Student: The target is a PqqD family protein from Actinomycetes.

Target sequence: MTPDSVPVPRLDVRFRNIRGQVLIARGEDALELTEAAAFVFRRIDGTRTVRRIGEELAAEYGIGADEAVTDAGDVLTHLAEAGFIGVEAPSS

Starting antibody Fv: VH: QVQLVQSGAEVKKPGSSVKVSCKASGYTFTIYRISWVRQAPGQGLEWIGGIGPYSGNANYNAKFQGRVTITVDKSTTTAYMELSSLRSEDTAVYFCARFYDKFIISGGDVWGQGTTVTVSS VL: DIQMTQSPSSLSASVGDRVTITCKASQSIRDFLAWYQQKPGKAPKFLIYAASKLESGVPDRFSGSGSGTDFTLTISSLQPEDFATYFCQQDKNTPLTFGQGTKLEIK

Modelled complex:
Amino acid sequence: MTPDSVPVPRLDVRFRNIRGQVLIARGEDALELTEAAAFVFRRIDGTRTVRRIGEELAAEYGIGADEAVTDAGDVLTHLAEAGFIGVEAPSS
Amino acid sequence: QVQLVQSGAEVKKPGSSVKVSCKASGYTFTIYRISWVRQAPGQGLEWIGGIGPYSGNANYNAKFQGRVTITVDKSTTTAYMELSSLRSEDTAVYFCARFYDKFIISGGDVWGQGTTVTVSS
Amino acid sequence: DIQMTQSPSSLSASVGDRVTITCKASQSIRDFLAWYQQKPGKAPKFLIYAASKLESGVPDRFSGSGSGTDFTLTISSLQPEDFATYFCQQDKNTPLTFGQGTKLEIK
């Protein structure tokens, strides 16, 4: 994903955060995430760009904006490749 | 440079508690999880638990649930692990480690030097 | 909990040998596997993450492969400094779990 990409939530993905254990699941596949990834994941709404999510991450955790946008792009690409999120289709 | 520096060796009696510190430096403390791992003499590695320093939320191996408390002090960038009701089988070297990945549960790329805890009667 | 089983438990080899250590997970962990080297009295040293990616500063004689349940660490030509204990670790889910270790000794 690029900074201008817009990730999209999937309806068939379950999210749990129980006393510091953060899980996402789709069917029988599951990933355990950190709280920083949970922060990013909760901002996936089909309207926020990767850039905006990264800027919010930077503000929340006190890291550099360019680093955070790169970090957000990387984790969102990983989640999309693993099938836990989608990307908005371009207009035709 | 990323570094984790732990408190010194401890000798404890059964039934007492130990609190080990892990001072982090050289990185943004709040975004990386800290794990605690122990190694009994001649044995393998055992994960005790971990903590997200931003929230202070900890999770634990069920084996230690009820006896271990993991905390952080953001102002000193220090993590702590306290193990209570000590037994002789708790004799081990205790390590803190930082996750290599900010976002996915991961192994540790930076480890503290280890703290030897000896429990003897 | 995901169980990790290493084989062999110990291995004798000579400088210059090619060695292979295997690690099996009790369920699929995709590529969420790390390898560590540990020398006596020292903390584990991070070698490989994501099953196959070398940590910075690790010599390229080390390589990792596998996904799912079966994983391999290979050292292509042993050096004197490689005699140590090696651990795999799954990092897909907590509790994080380690293989029991493989002690690599000089023949």

Tutor: Every structure and effect here comes from comparing computed models, and none is measured.

Student: Numbering each chain sequentially, take aspartate in place of VH Asn59. I need a binder at least as good as the starting design. Does this mutant clear that bar?

Tutor: Yes, it is predicted to match it. Asn59 only grazes target Glu32. Aspartate forms a hydrogen bond to target Gln21, but VL Thr94 loses its own bond to that residue, so the gain and loss may cancel. The starting design stays.

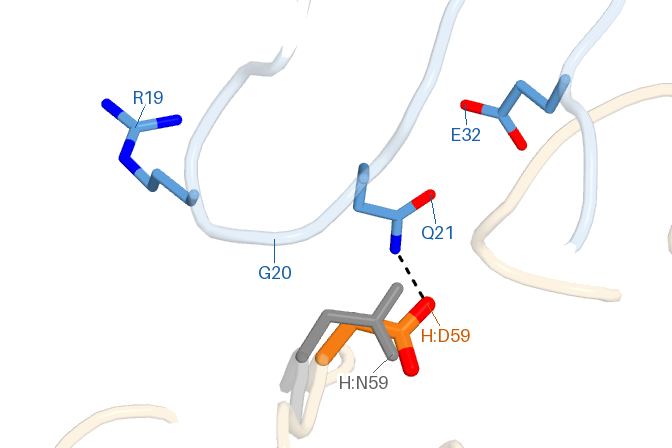
Aspartate in place of VH Asn59 near target Gln21 and Glu32, with the old side chain gray, the new one orange and the target's residues blue. Each close-up shows one of several predicted models, with close polar atoms joined by dashes; the discussion ignores those that don't recur across predictions.

Student: Is proline in place of VH Ile31 expected to enhance affinity or reduce it?

Tutor: It is expected to do neither, so isoleucine stays. Ile31 rests against target Ala36 and Tyr61, whereas proline just brushes target Glu67 and Asp71. VH Thr28 also loses contact with target Ile63, and VH Lys102 loses its salt bridge to target Glu67. The contacts don't explain why these losses are tolerated.

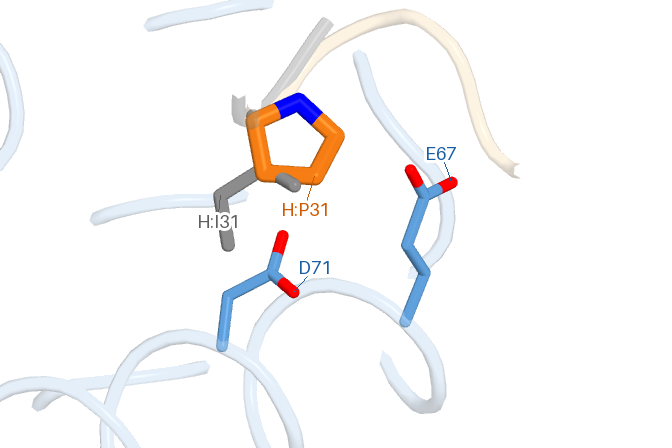
Proline in place of VH Ile31 near target Glu67 and Asp71, with the old binder laid onto the new pose.

Student: Is the effect of leucine in place of VL Asn93 positive, negative or null?

Tutor: Positive for predicted affinity. Asparagine makes only glancing contact with target Leu23 and Glu32, while leucine settles against target Ala30, a small nonpolar residue that plausibly suits a hydrocarbon side chain. Nearby, VL Arg30 now lies against target Ala82 and hydrogen-bonds to its backbone, and VL Lys92 gains a salt bridge to target Asp29. This mutant becomes the best design so far.

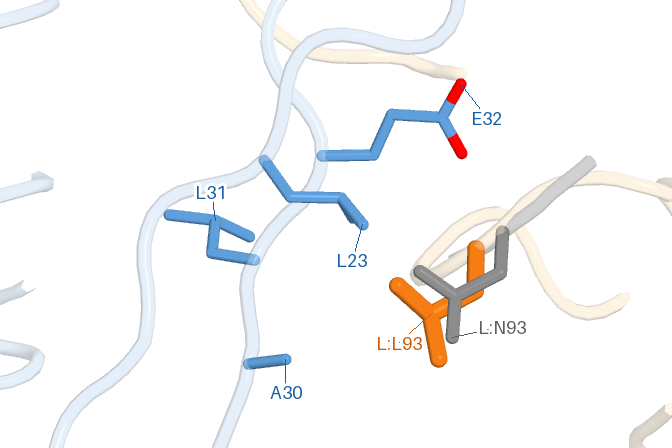
Leucine in place of VL Asn93, with target Leu23, Ala30, Leu31 and Glu32.

Student: Is the interaction likely to be reinforced by serine in place of VH Asn57?

Tutor: No, it is predicted to stay as it is, and asparagine remains. Asn57 hydrogen-bonds to target Glu35, and the shorter serine gives that up for a faint touch on target Gly20. That bond appears dispensable.

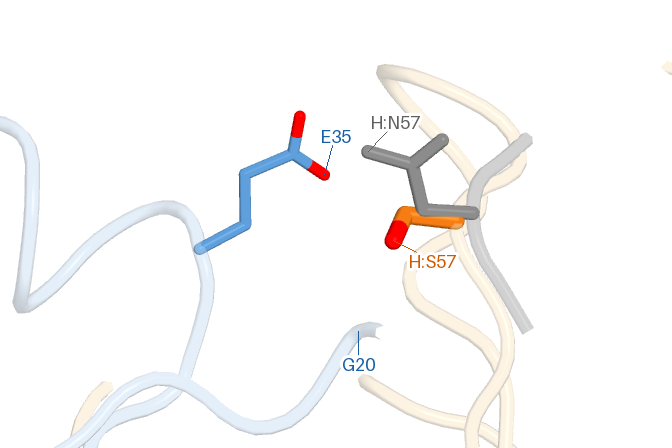
Serine in place of VH Asn57, with target Gly20 and Glu35.

Student: What does alanine in place of VH Arg33 do to affinity?

Tutor: It leaves the computed affinity about the same, so arginine stays. Arg33 leans on target Thr34, while alanine has no lasting contact, and the bond from VH Asn57 to target Glu35 goes too. New hydrogen bonds may compensate: the backbones of VH Tyr54 and Ser55 reach target Glu35, and the backbone of VH Ile105 pairs with that of target Glu32.

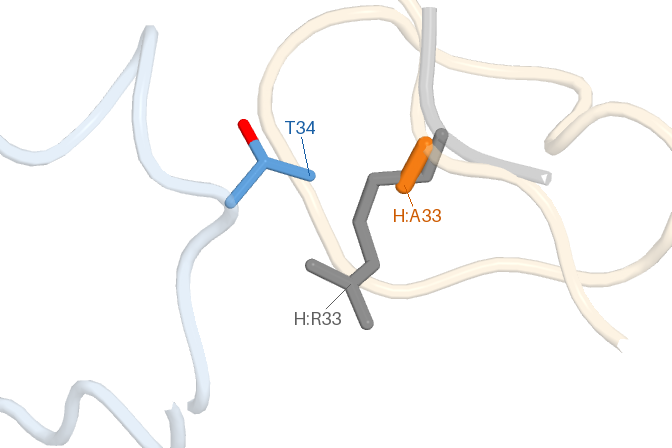
Alanine in place of VH Arg33, with target Thr34.

Student: Evaluate glutamate in place of VH Ala58: better binder, worse or equivalent?

Tutor: A worse binder in the prediction, so it is dropped. Both residues merely skim target Arg19 and Gly20, and glutamate forms no salt bridge with that arginine. On the other chain, VL Arg30 loses its contacts with target Ala82. Nothing at position 58 itself clearly accounts for the decline.

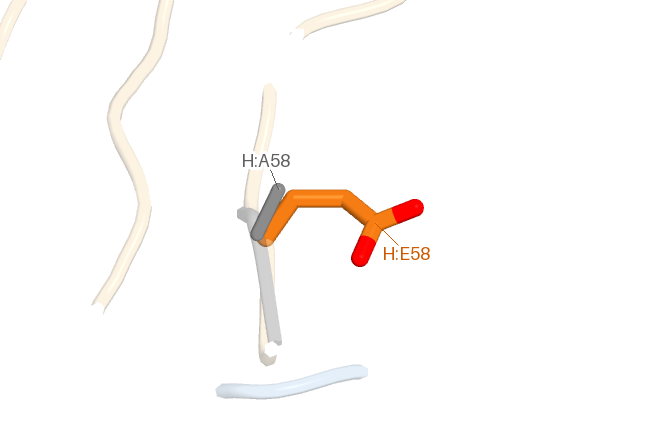
Glutamate in place of VH Ala58, with no target residue close enough to be drawn.

Student: Does the mutant with leucine in place of VH Phe103 at least equal the best design so far?

Tutor: Yes, it is predicted to match it, though it isn't adopted. Phe103 hydrogen-bonds through its backbone to target Thr34 and nestles among target Ala36, Ala37, Leu57, Asp71 and Val75. Leucine keeps most of this but loses Leu57 and the bond to Thr34's backbone. VH Lys102 also lets go of Thr34, and VL Arg30 of target Ala82. In this design, a smaller hydrophobic residue seems adequate.

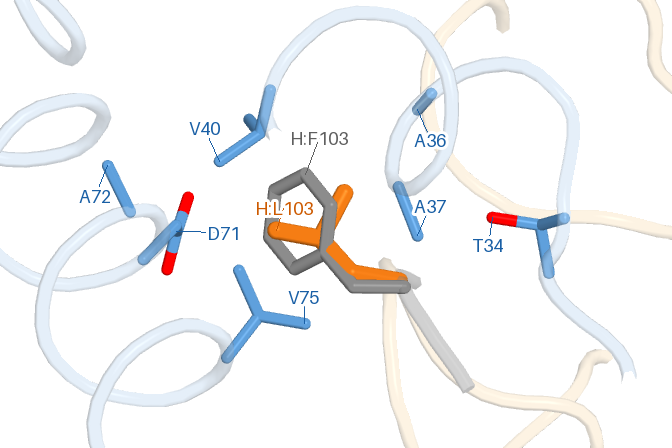
Leucine in place of VH Phe103, with target Thr34, Ala36, Ala37, Asp71 and Val75.

Student: Should I expect tyrosine in place of VH Ile104 to enhance or reduce affinity?

Tutor: It is expected to enhance it greatly. Isoleucine contacts only target His78. Tyrosine hydrogen-bonds to that histidine and spreads across target Leu33, Val75, His78 and Leu79, probably filling a largely hydrophobic patch that isoleucine leaves open. VH Ile31 gains contact with target Ile63, and VH Asn57 with target Arg19, although VL Arg30 parts from target Ala82 and VL Phe32 from His78. Tyr104 joins VL Leu93 in the best design so far.

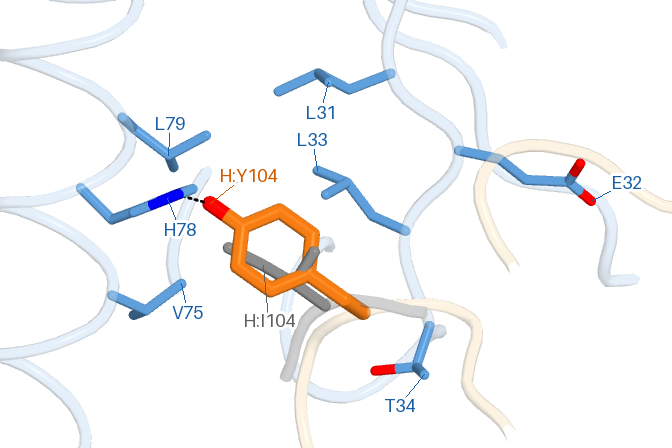
Tyrosine in place of VH Ile104, with target Leu33, Val75, His78 and Leu79.

Student: Does phenylalanine in place of VH Tyr54 have a positive, negative or null effect?

Tutor: Null, as modelled, and tyrosine stays. Either ring lies against target Glu60 and Tyr61. Removing the hydroxyl removes the hydrogen bond to Glu60, which suggests that tyrosine gains little from that bond.

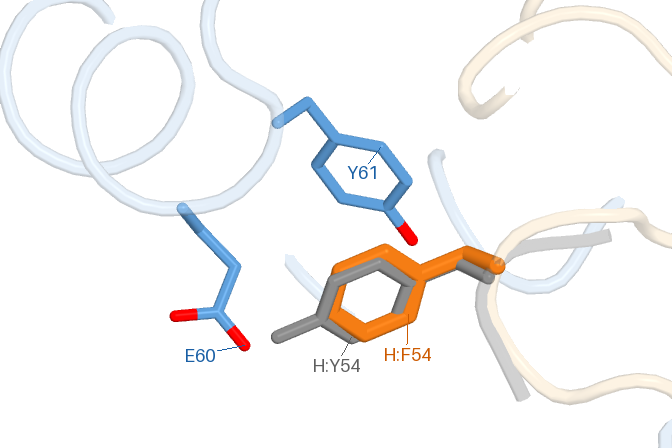
Phenylalanine in place of VH Tyr54, with target Glu60 and Tyr61.

Student: Is proline in place of VL Lys92 likely to reinforce the interaction?

Tutor: No, it is predicted to undermine it severely, so lysine is kept. In the current design, Lys92 only brushes target Ala30 and Glu32. Proline actually adds a hydrogen bond between its backbone and that of Glu32, while the VH Ser55 backbone bonds to target Glu35 and VH Tyr104 reaches target Leu31. These gains don't explain the result. Proline may strain the loop, or the positive charge may be missed near an acidic surface.

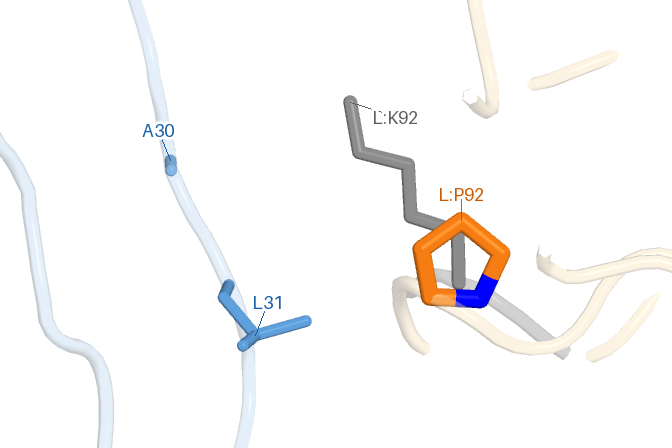
Proline in place of VL Lys92, with target Ala30 and Leu31.

Student: What happens to affinity with phenylalanine in place of VH Tyr104?

Tutor: Predicted affinity falls, and tyrosine stays. Phenylalanine still meets target Leu33, His78 and Leu79, and adds Leu31, but it loses target Val75 and the hydrogen bond to His78. VH Ile31 also slips off target Ile63. Since the two side chains differ only by a hydroxyl, that group seems to help, by bonding or by positioning the ring.

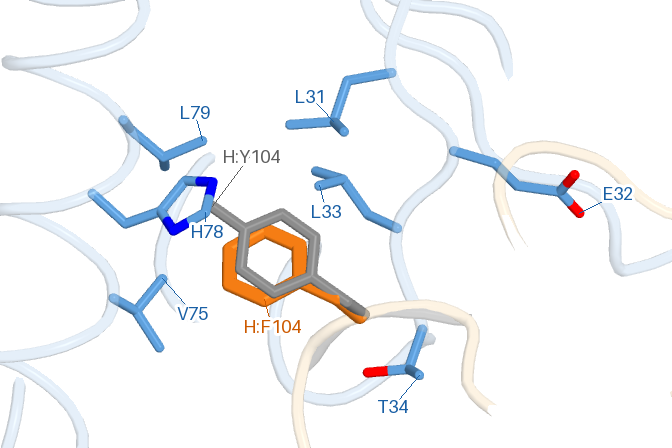
Phenylalanine in place of VH Tyr104, with target Leu31, Leu33, Val75, His78 and Leu79.

Student: How does valine in place of VH Phe103 rate: better, worse or equivalent?

Tutor: It is a worse binder by prediction and is set aside. Valine retains the backbone pairing with target Thr34 and touches target Val75 and His78, but gives up Ala36, Ala37, Leu57 and Asp71. VH Tyr104 and Ile105 gain contacts, while VH Thr28, Ile31 and Arg33 lose theirs with target Ile63, Tyr61 and Thr34, respectively. Valine is probably too short for the pocket that the ring occupies.

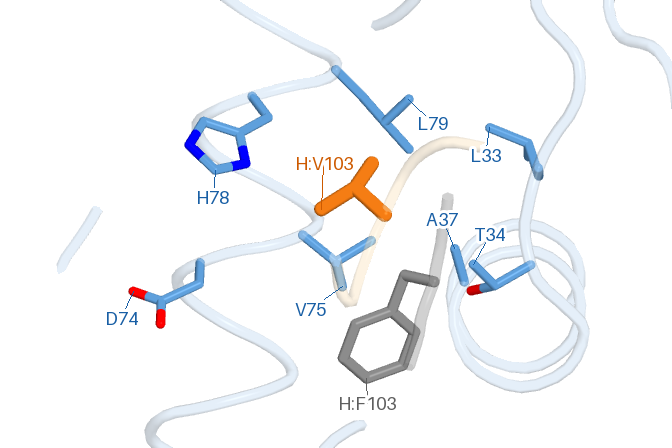
Valine in place of VH Phe103, with target Thr34, Ala37, Val75 and His78.

Student: With the best design so far as the bar, does glutamate in place of VH Lys102 clear it?

Tutor: No, it is predicted to fall far short, so lysine stays. Lys102 forms salt bridges with target Glu67 and Asp71, and its backbone hydrogen-bonds to target Thr34. The mutant cannot be placed reliably on the target, so its contacts are unknown. Repulsion is the likely cause, since a negative charge would face those acidic residues.

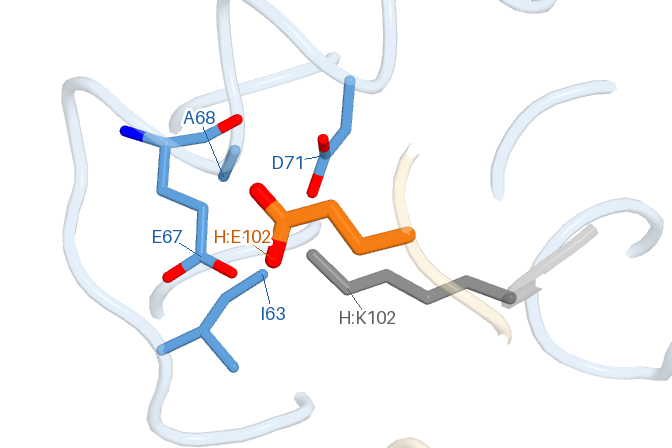
Glutamate in place of VH Lys102 near target Glu67 and Asp71, with the mutant laid onto the earlier design's pose.

Student: Is tryptophan in place of VH Phe103 expected to be affinity-enhancing or affinity-reducing?

Tutor: It is expected to be strongly reducing, and is not kept. Tryptophan touches the same target residues as phenylalanine and keeps the backbone bonds to target Thr34. Elsewhere, VH Asn57 loses its close fit with target Arg19, as does VH Lys102 with target Asp71. The larger ring may crowd the pocket, but these modest changes don't account for so large a drop.

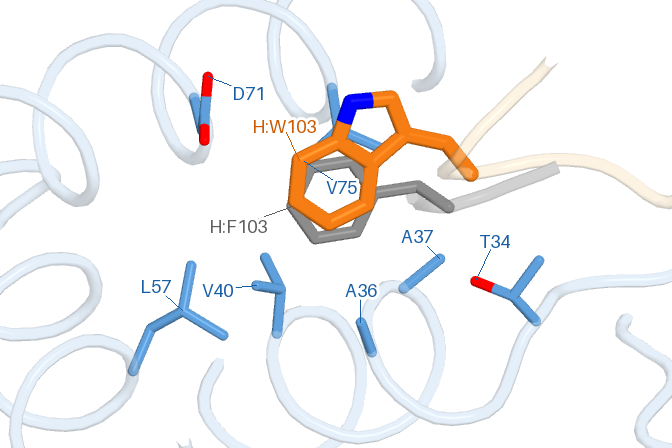
Tryptophan in place of VH Phe103, with target Ala36, Ala37, Leu57, Asp71 and Val75.

Student: With VH Tyr104 now present, is the effect of leucine in place of VH Phe103 positive, negative or null?

Tutor: Strongly negative in the prediction, so phenylalanine stays. Leucine preserves the backbone bonds to target Thr34 and most of the pocket contacts, but again misses target Leu57, while VL Phe32 regains target His78. The same replacement is neutral beside Ile104, where Leu57 is also lost, so that loss alone cannot be the reason. Perhaps Tyr104 leaves the loop less free to adjust. A replacement tolerated in one design needn't be tolerated in another.

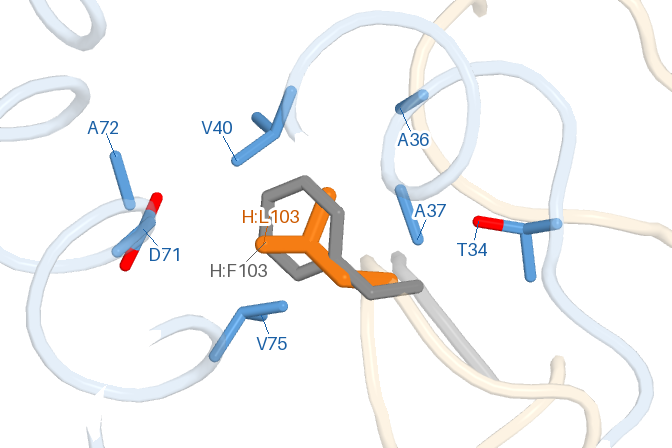
Leucine in place of VH Phe103, with target Thr34, Ala36, Ala37, Asp71 and Val75.

Student: Would histidine in place of VH Tyr54 be likely to reinforce the interaction?

Tutor: Yes, it is predicted to reinforce it, and His54 enters the best design so far. Like tyrosine, histidine sits against target Glu60 and Tyr61 and hydrogen-bonds to Glu60. The only other change is that VH Tyr104 loses touch with target Val75, so the contacts leave the gain unexplained. A smaller polar ring that can carry positive charge may suit the neighbouring glutamate.

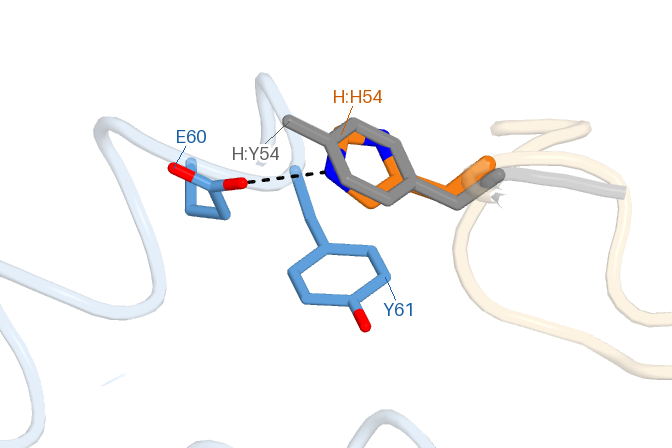
Histidine in place of VH Tyr54, with target Glu60 and Tyr61.

Student: What does histidine in place of VH Ile105 do to affinity?

Tutor: It sharply reduces the modelled affinity, so isoleucine remains. Both side chains rest on target Glu32, but with histidine, VH Phe103 loses a backbone hydrogen bond to target Thr34. Exchanging a branched hydrocarbon for a polar ring may disturb how the loop sits, though that is only an inference.

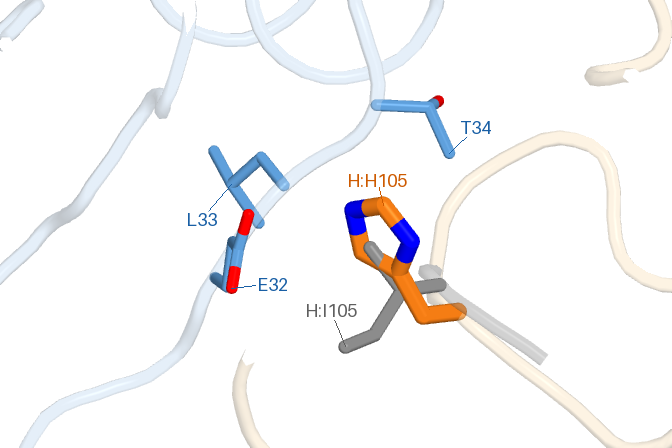
Histidine in place of VH Ile105, with target Glu32, Leu33 and Thr34.

Student: Does valine in place of VH Ile31 make a better, worse or equivalent binder?

Tutor: A worse one, as computed, and isoleucine is retained. Ile31 spans target Tyr61 and Ile63, while valine, a carbon shorter, reaches only Tyr61. Reach may matter here, although proline is tolerated in the starting design. There Ile31 does not yet contact Ile63, which could explain the difference.

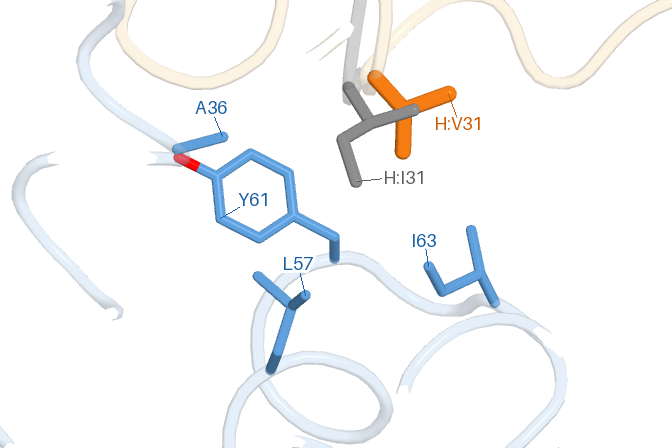
Valine in place of VH Ile31, with target Ala36, Leu57, Tyr61 and Ile63.

Student: Which design ranks highest overall?

Tutor: The one with leucine in place of VL Asn93, tyrosine in place of VH Ile104 and histidine in place of VH Tyr54. It is predicted to bind far better than the starting design, and its interface is modelled with confidence.

Its sequence: VH: QVQLVQSGAEVKKPGSSVKVSCKASGYTFTIYRISWVRQAPGQGLEWIGGIGPHSGNANYNAKFQGRVTITVDKSTTTAYMELSSLRSEDTAVYFCARFYDKFYISGGDVWGQGTTVTVSS VL: DIQMTQSPSSLSASVGDRVTITCKASQSIRDFLAWYQQKPGKAPKFLIYAASKLESGVPDRFSGSGSGTDFTLTISSLQPEDFATYFCQQDKLTPLTFGQGTKLEIK

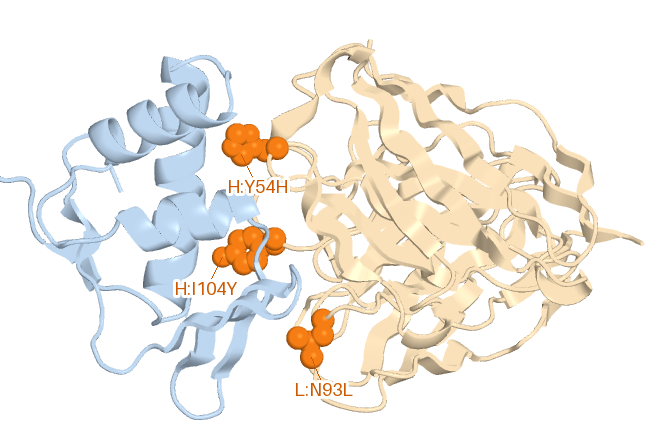
The whole final complex, with the target pale blue, the binder pale orange and the side chains that differ from the start as orange spheres.

Student: What does this target want from a binder?

Tutor: The predictions favor an interface centred on VH residues 102 to 105. They prefer a positive lysine at 102, facing target Glu67 and Asp71, and phenylalanine at 103, filling the pocket around target Ala36, Ala37, Leu57 and Val75 while the loop's backbone bonds to target Thr34. At 104 they favor tyrosine, with a ring to cover target Leu33 and a hydrogen bond to target His78, and at 105 isoleucine over histidine.

Around that core, they favor histidine at VH 54 beside target Glu60, isoleucine over valine at VH 31 against target Tyr61 and Ile63, and leucine over asparagine at VL 93, although its contact with target Ala30 does not persist in the final model. VH 33, 57 and 59 each tolerate the replacement tried.

The predictions argue against glutamate at VH 102 or 58, proline at VL 92, removing the hydroxyl of VH Tyr104 and, once that tyrosine is present, either shrinking or enlarging VH Phe103.